Client: Which surface of this bacterial glutaredoxin does the nanobody cover?

Target sequence: MSDVKERIEKILEEHKAVLFMKGTPSFPQCGFSMRASAILQELGADYFAVDVLEDPEIREGIKVFGNWPTIPQLYVNKELLGGSDILMEMFETGELKAALEA

Starting nanobody: QVQLQESGGGLVQAGGSLRLSCAASGSLEKFIRVGWYRQAPGKQREFVAISIRKLLVYAGSVKGRFTISRDNAKNTVYLQMNSLEPEDTAVYYCNVRTPYYHYWGQGTQVTVSA

The predicted pose of the binder on its target:
Amino acid sequence: MSDVKERIEKILEEHKAVLFMKGTPSFPQCGFSMRASAILQELGADYFAVDVLEDPEIREGIKVFGNWPTIPQLYVNKELLGGSDILMEMFETGELKAALEA
Amino acid sequence: QVQLQESGGGLVQAGGSLRLSCAASGSLEKFIRVGWYRQAPGKQREFVAISIRKLLVYAGSVKGRFTISRDNAKNTVYLQMNSLEPEDTAVYYCNVRTPYYHYWGQGTQVTVSA
């Protein structure tokens, strides 16, 4: 049974931190994804990156799953923290580091 | 528009406890993040505790002493503050966020005397 929700849930079960992004951390394909991955790199975070450009079902499915209209999306312990702008705010306040360590 | 009303602040001696409440005028389930922030005189506002749905996150200075919780039936967020120290003296603000907006309460003063 192929269900994009189940596929997303499996990824979130297998990894504490997951970034759904356009491109990869080595080759981000948009400025918002670039900023999100750069923030995580600056923190030295251990995270799994999912390139949604390689999987159109996940690209559209993650927006429904998170009830969040854009890419990137960062999940920690299966909870959506936000996209690029919220991650920048959380990075600046120390909230992001604390969330990754929670 | 969401209205937030904090209560439960006051004067307490070091080592004491207080429980802050933040009543929201709408369903808390709509917000991706709810939390408590504080601002001491002459300092920048800092986060204290946030709840991202089931994920609870604490500033290092309060971890183990403070607990955030919520009661969705009452649309209320709580901050239980134990083992209070003079350094916890600040105005405490409730904050909630959607993907597009965030809303702040007016604040409640907490003063911890030595």

Consultant: It covers the target's loop at W68 and P69, the strands around V76, E79 and L81, and the helices bearing I86, E89, E95, A98 and A99. Numbering is sequential along each chain, without an antibody scheme. All structures and binding effects here are computed, not measured.

Client: What does R33D+I50V+Y100D do to the nanobody?

Consultant: It comes out far behind in the prediction, with no reliable placement on the target. R33 in CDR1 had formed a salt bridge with target E95, I50 in CDR2 had packed against that residue, and Y100 in CDR3 against P69. Aspartate facing E95 could be repelled, but this step cannot separate the three mutations.

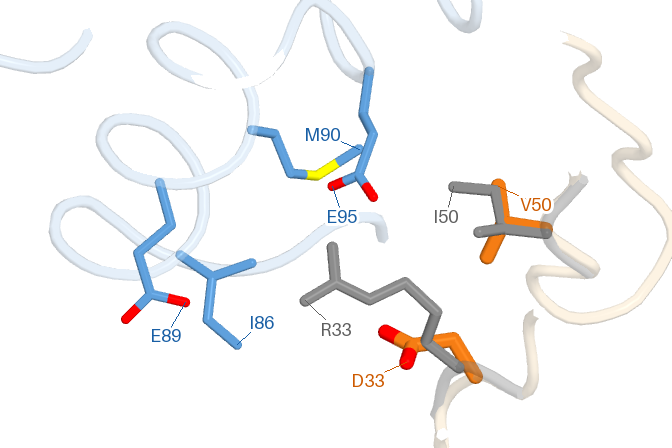
R33D and I50V, laid onto the earlier pose near target E89 and E95, with old side chains gray, new ones orange and target residues blue. Dashes in these pictures mark polar contacts in a single prediction; only those that persist from model to model count as bonds in the text.

Client: How about L55I, in CDR2?

Consultant: That ranks far lower. Leucine lies against target V76, N77 and E79, whereas isoleucine reaches only E79, and framework F47 loses target G94. Branching nearer the backbone may fit this spot poorly.

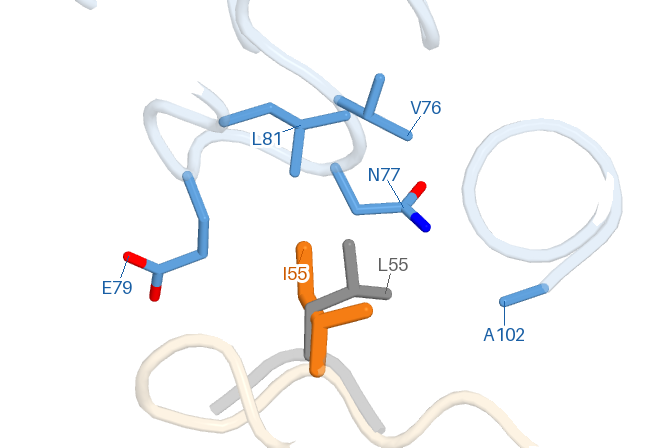
L55I with target V76, N77 and E79.

Client: And T98G, in CDR3?

Consultant: It comes out ahead and gives the new parent sequence. Threonine had no stable contact, and glycine only grazes target W68 and I86, but binder I32 gains packing on target L80. Glycine may let the loops settle more comfortably.

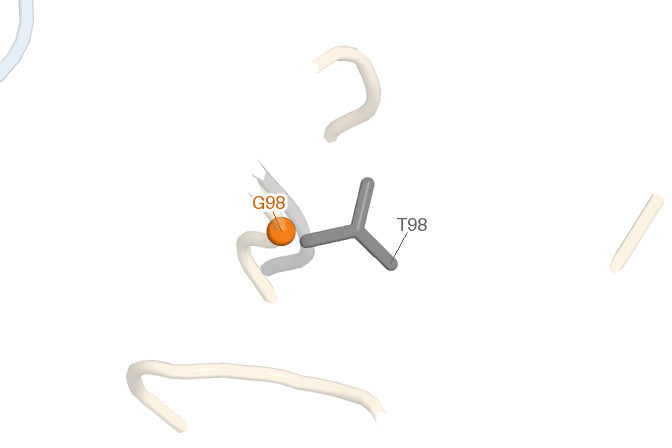
T98G, with no target residue close enough to draw.

Client: What happens with L55W?

Consultant: The design falls far behind the parent sequence. Tryptophan keeps leucine's contacts with target V76 and E79 and adds N77, A99 and A102. Binder R53 also gains a salt bridge to E79, while I32 loses target W68. The bulky ring may displace the nanobody, though the contacts alone do not explain so large a drop.

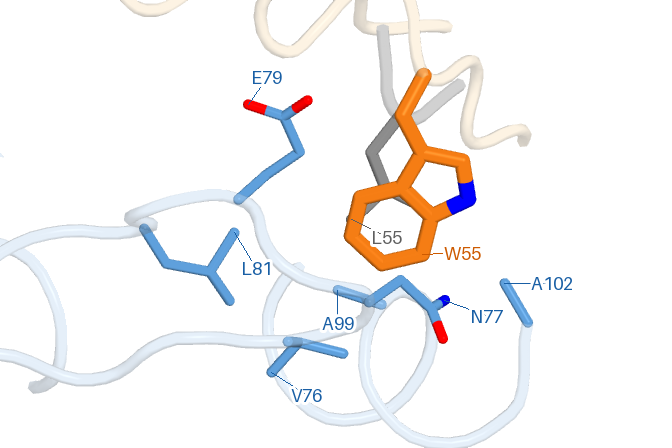
L55W with target V76, E79, A99 and A102.

Client: How does I52V in CDR2 fare?

Consultant: It ranks about level, so the parent sequence stays. Valine packs against target L81 as isoleucine does, suggesting that a smaller hydrophobe suffices. New contacts from binder R53 to the target's G66 backbone and L80, and from K54 to E79, bring no clear gain.

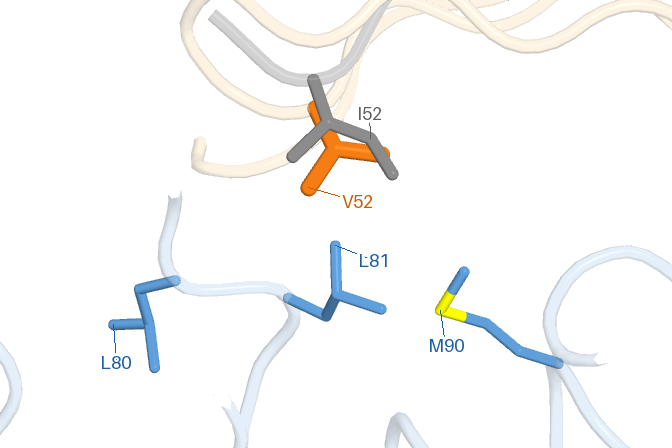
I52V with target L80, L81 and M90.

Client: And I52K?

Consultant: Lysine ranks far lower. No dependable pose emerges, and a likely reason is that a charge replaces the nonpolar side chain resting on target L81.

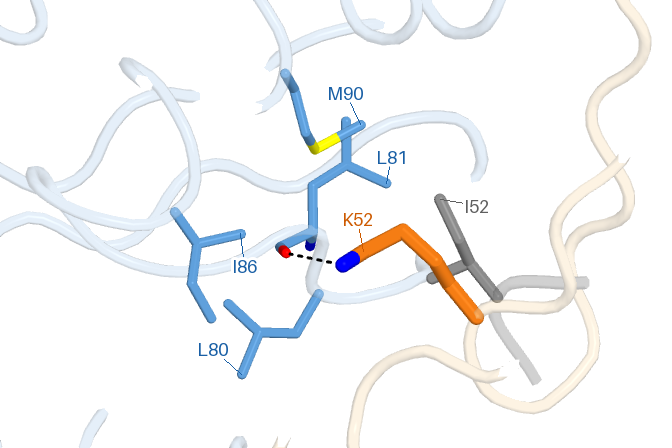
I52K with target L81, I86 and M90.

Client: What about K54E, also in CDR2?

Consultant: The ranking hardly moves, and the mutation is not kept. Lysine just brushes target E79, while glutamate makes a backbone hydrogen bond with it. Such a bond needs no particular charge, which may explain the tolerance.

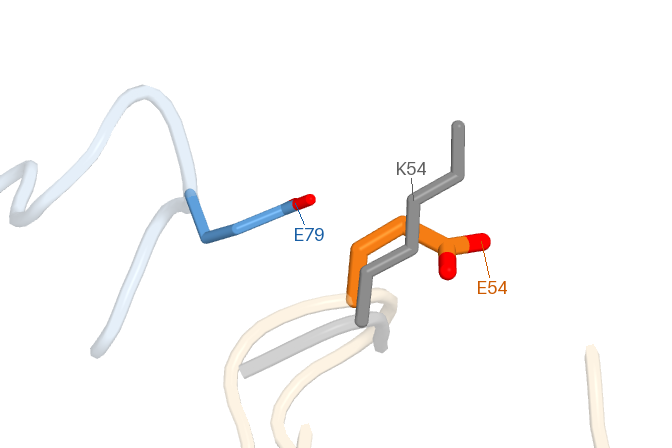
K54E with target E79.

Client: How does L55I do now that the parent sequence carries T98G?

Consultant: It comes out behind. Position 55 again keeps target E79 but loses V76, and binder F47 loses G94. Gains from binder I52 to target M90, and from R53 to the G66 backbone and L80, evidently do not compensate.

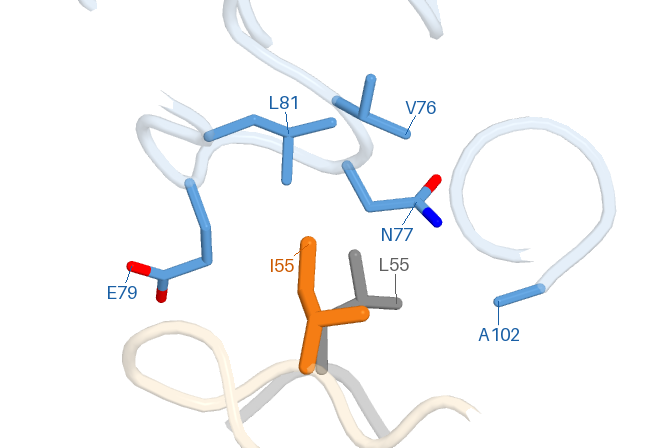
L55I with target V76, E79 and L81.

Client: What comes of R33Q+I50H+Y58E?

Consultant: That combination ranks far lower, and its pose is uncertain. It removes R33's salt bridges to target E89 and E95, replaces I50 where it packs on E95, and puts an acid where CDR2's Y58 skimmed target A98. Any of these could contribute.

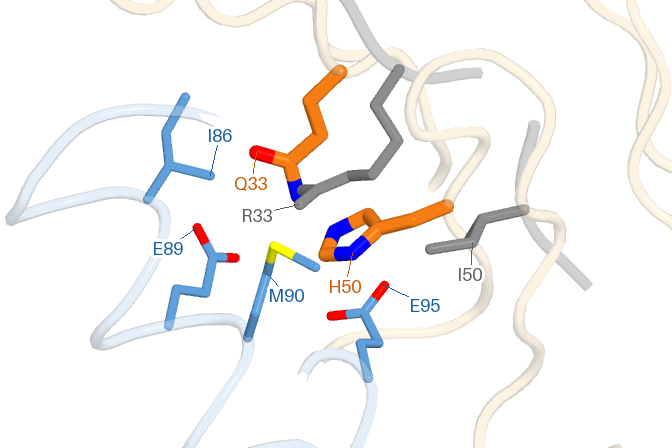
R33Q and I50H with target E89, M90 and E95.

Client: And R33V+V57K+P99I?

Consultant: The prediction puts it far behind, without a convincing pose. Besides removing R33's salt bridges, it places a charge where CDR2's V57 covered target A98 and A99, and replaces the CDR3 proline lying against W68. Lysine seems ill suited to an alanine patch, but its effect is not isolated.

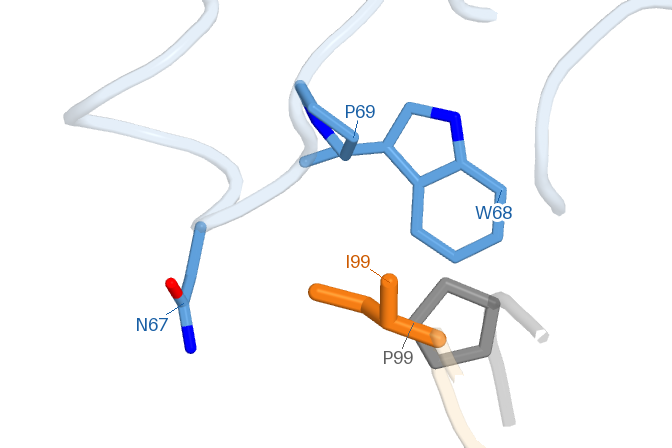
P99I, laid onto the earlier pose near target N67, W68 and P69.

Client: What does Y100D do alone?

Consultant: It ranks about even and is left out. Tyrosine had only a glancing contact with target P69, and aspartate has no lasting one. Binder I32 also loses target W68 and L80, and I50 loses E95. This tolerance suggests that the first step suffered mainly from its other mutations.

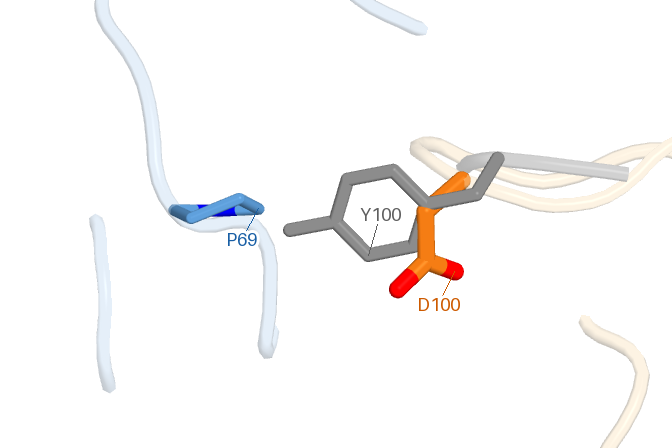
Y100D with target P69.

Client: How about K30A+I32N+P99Q?

Consultant: This comes out ahead, and all three enter the parent sequence. In CDR1, position 30 has no regular contact either way, while N32 trades packing on target W68 and L80 for a hydrogen bond to the L81 backbone. Q99 keeps target W68, adds P69 and hydrogen bonds to T70, and binder K54 gains a backbone bond with E79. The amides plausibly suit the polar groups of this strand and loop, but no single mutation can take the credit.

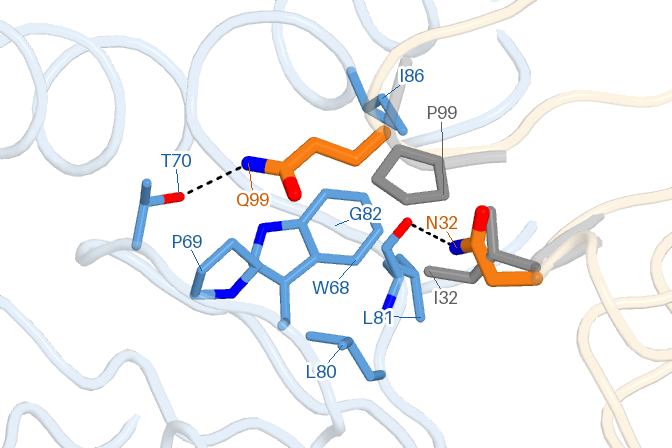
I32N and P99Q with target W68, P69, T70 and L81.

Client: What follows from R33I?

Consultant: It holds roughly level, leaving the parent sequence unchanged. The salt bridges to target E89 and E95 give way to packing on M90. Meanwhile, CDR3's R97 loses target I86 but pairs with E95, perhaps covering for the missing arginine. Losing R33 therefore need not explain the earlier drops by itself.

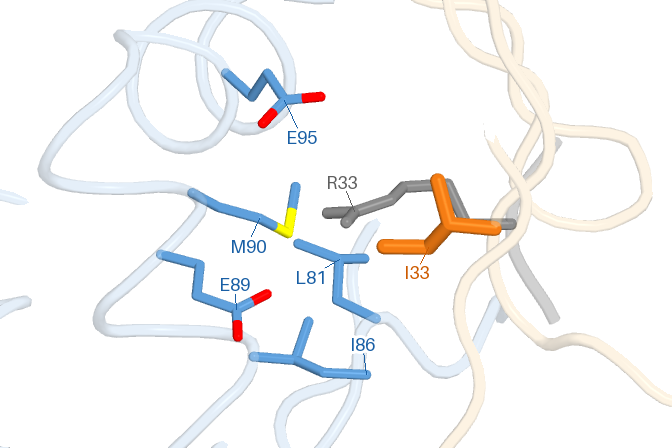
R33I with target E89, M90 and E95.

Client: And R53G+K54E+Q99E?

Consultant: It ends up neither ahead nor behind, and is not adopted. In CDR2, G53 gives up most of arginine's packing on target E79, while E54 retains the backbone bond. E99 stays against W68 and P69 but loses the bond to T70. Binder Y100 gains target P69, R33 loses E89, and I50 loses E95.

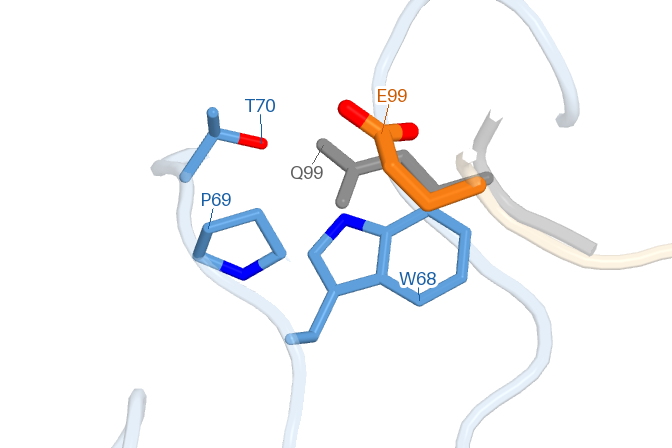
Q99E with target W68, P69 and T70.

Client: What about R53G by itself?

Consultant: It ranks higher and joins the parent sequence. Glycine scarcely meets target E79, where arginine had packed, so the contacts do not explain the gain. Backbone freedom in CDR2 may help. The two glutamates in the previous step apparently offset this benefit.

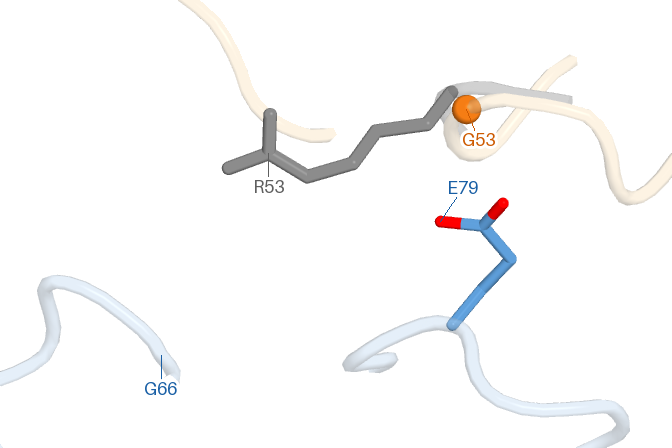
R53G with target G66 and E79.

Client: How does V57F fare?

Consultant: It ranks much the same, so valine stays. The ring keeps target A98 and A99 and adds M90 and E95. However, binder N32 loses a hydrogen bond to the target's L80 backbone and R33 loses E89, so gains and losses may cancel.

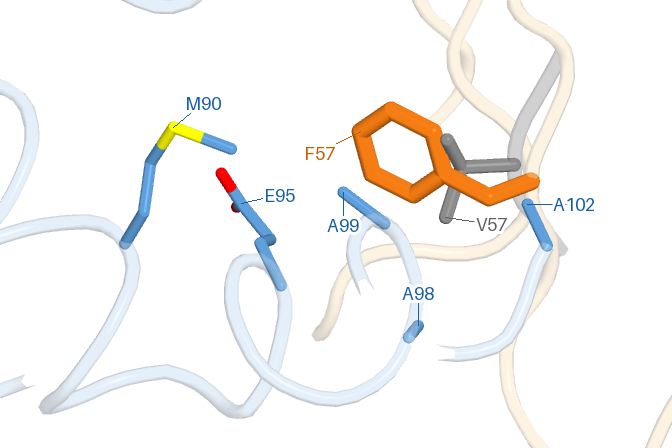
V57F with target M90, E95, A98 and A99.

Client: And Y100V?

Consultant: The prediction shows no real difference, and tyrosine remains. Its faint contact with target P69 disappears with valine, much as with aspartate, suggesting that this position contributes little.

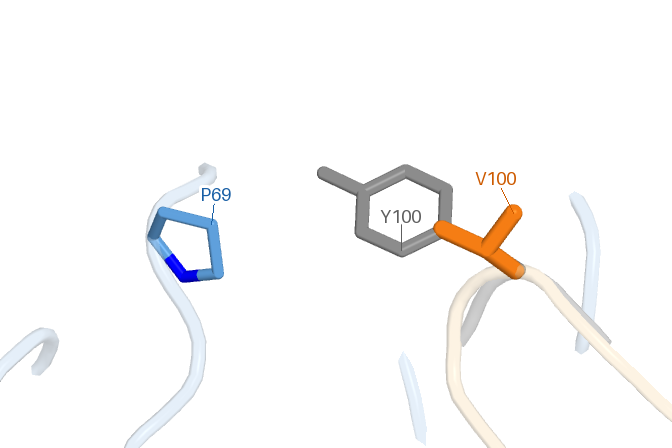
Y100V with target P69.

Client: Which design ranks best overall?

Consultant: The one carrying K30A+I32N+R53G+T98G+P99Q. It comes out far ahead of the start, with a confidently predicted interface.

Its sequence is: QVQLQESGGGLVQAGGSLRLSCAASGSLEAFNRVGWYRQAPGKQREFVAISIGKLLVYAGSVKGRFTISRDNAKNTVYLQMNSLEPEDTAVYYCNVRGQYYHYWGQGTQVTVSA

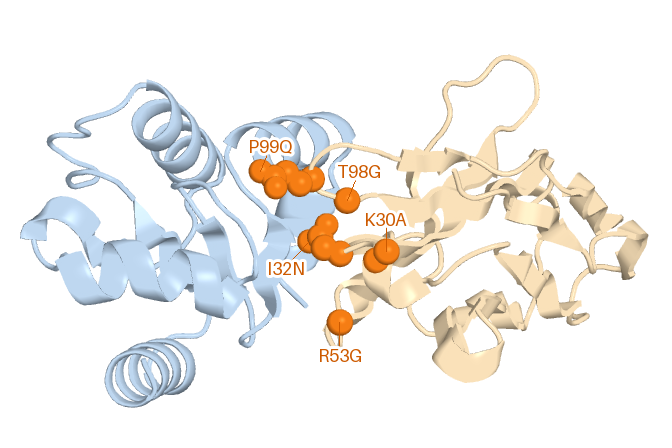
The whole final complex, target pale blue and binder pale orange, with side chains that differ from the start as orange spheres.

Client: So what does this target want from a binder?

Consultant: The predictions favor nonpolar side chains on its nonpolar patches: isoleucine or valine at binder position 52 against target L81, leucine at 55 against V76, and valine or phenylalanine at 57 over A98 and A99.

Target E89 and E95 are met by binder R33 and R97, although isoleucine can stand in at 33. Binder Y37 hydrogen bonds to E95, and F47 and I50 pack against it. Of those, only I50 is varied, and never alone.

The predictions also favor glycine at binder positions 53 and 98. N32 and Q99 are favored as a group with A30, the asparagine bonding to the target's L80 and L81 backbone and the glutamine lying against W68 and P69. Binder positions 54 and 100 tolerate the changes tried.

They disfavor lysine at 52, isoleucine or tryptophan at 55, and the combinations that replace R33 together with I50 or with V57 and P99. Extra contacts alone do not ensure stronger predicted binding.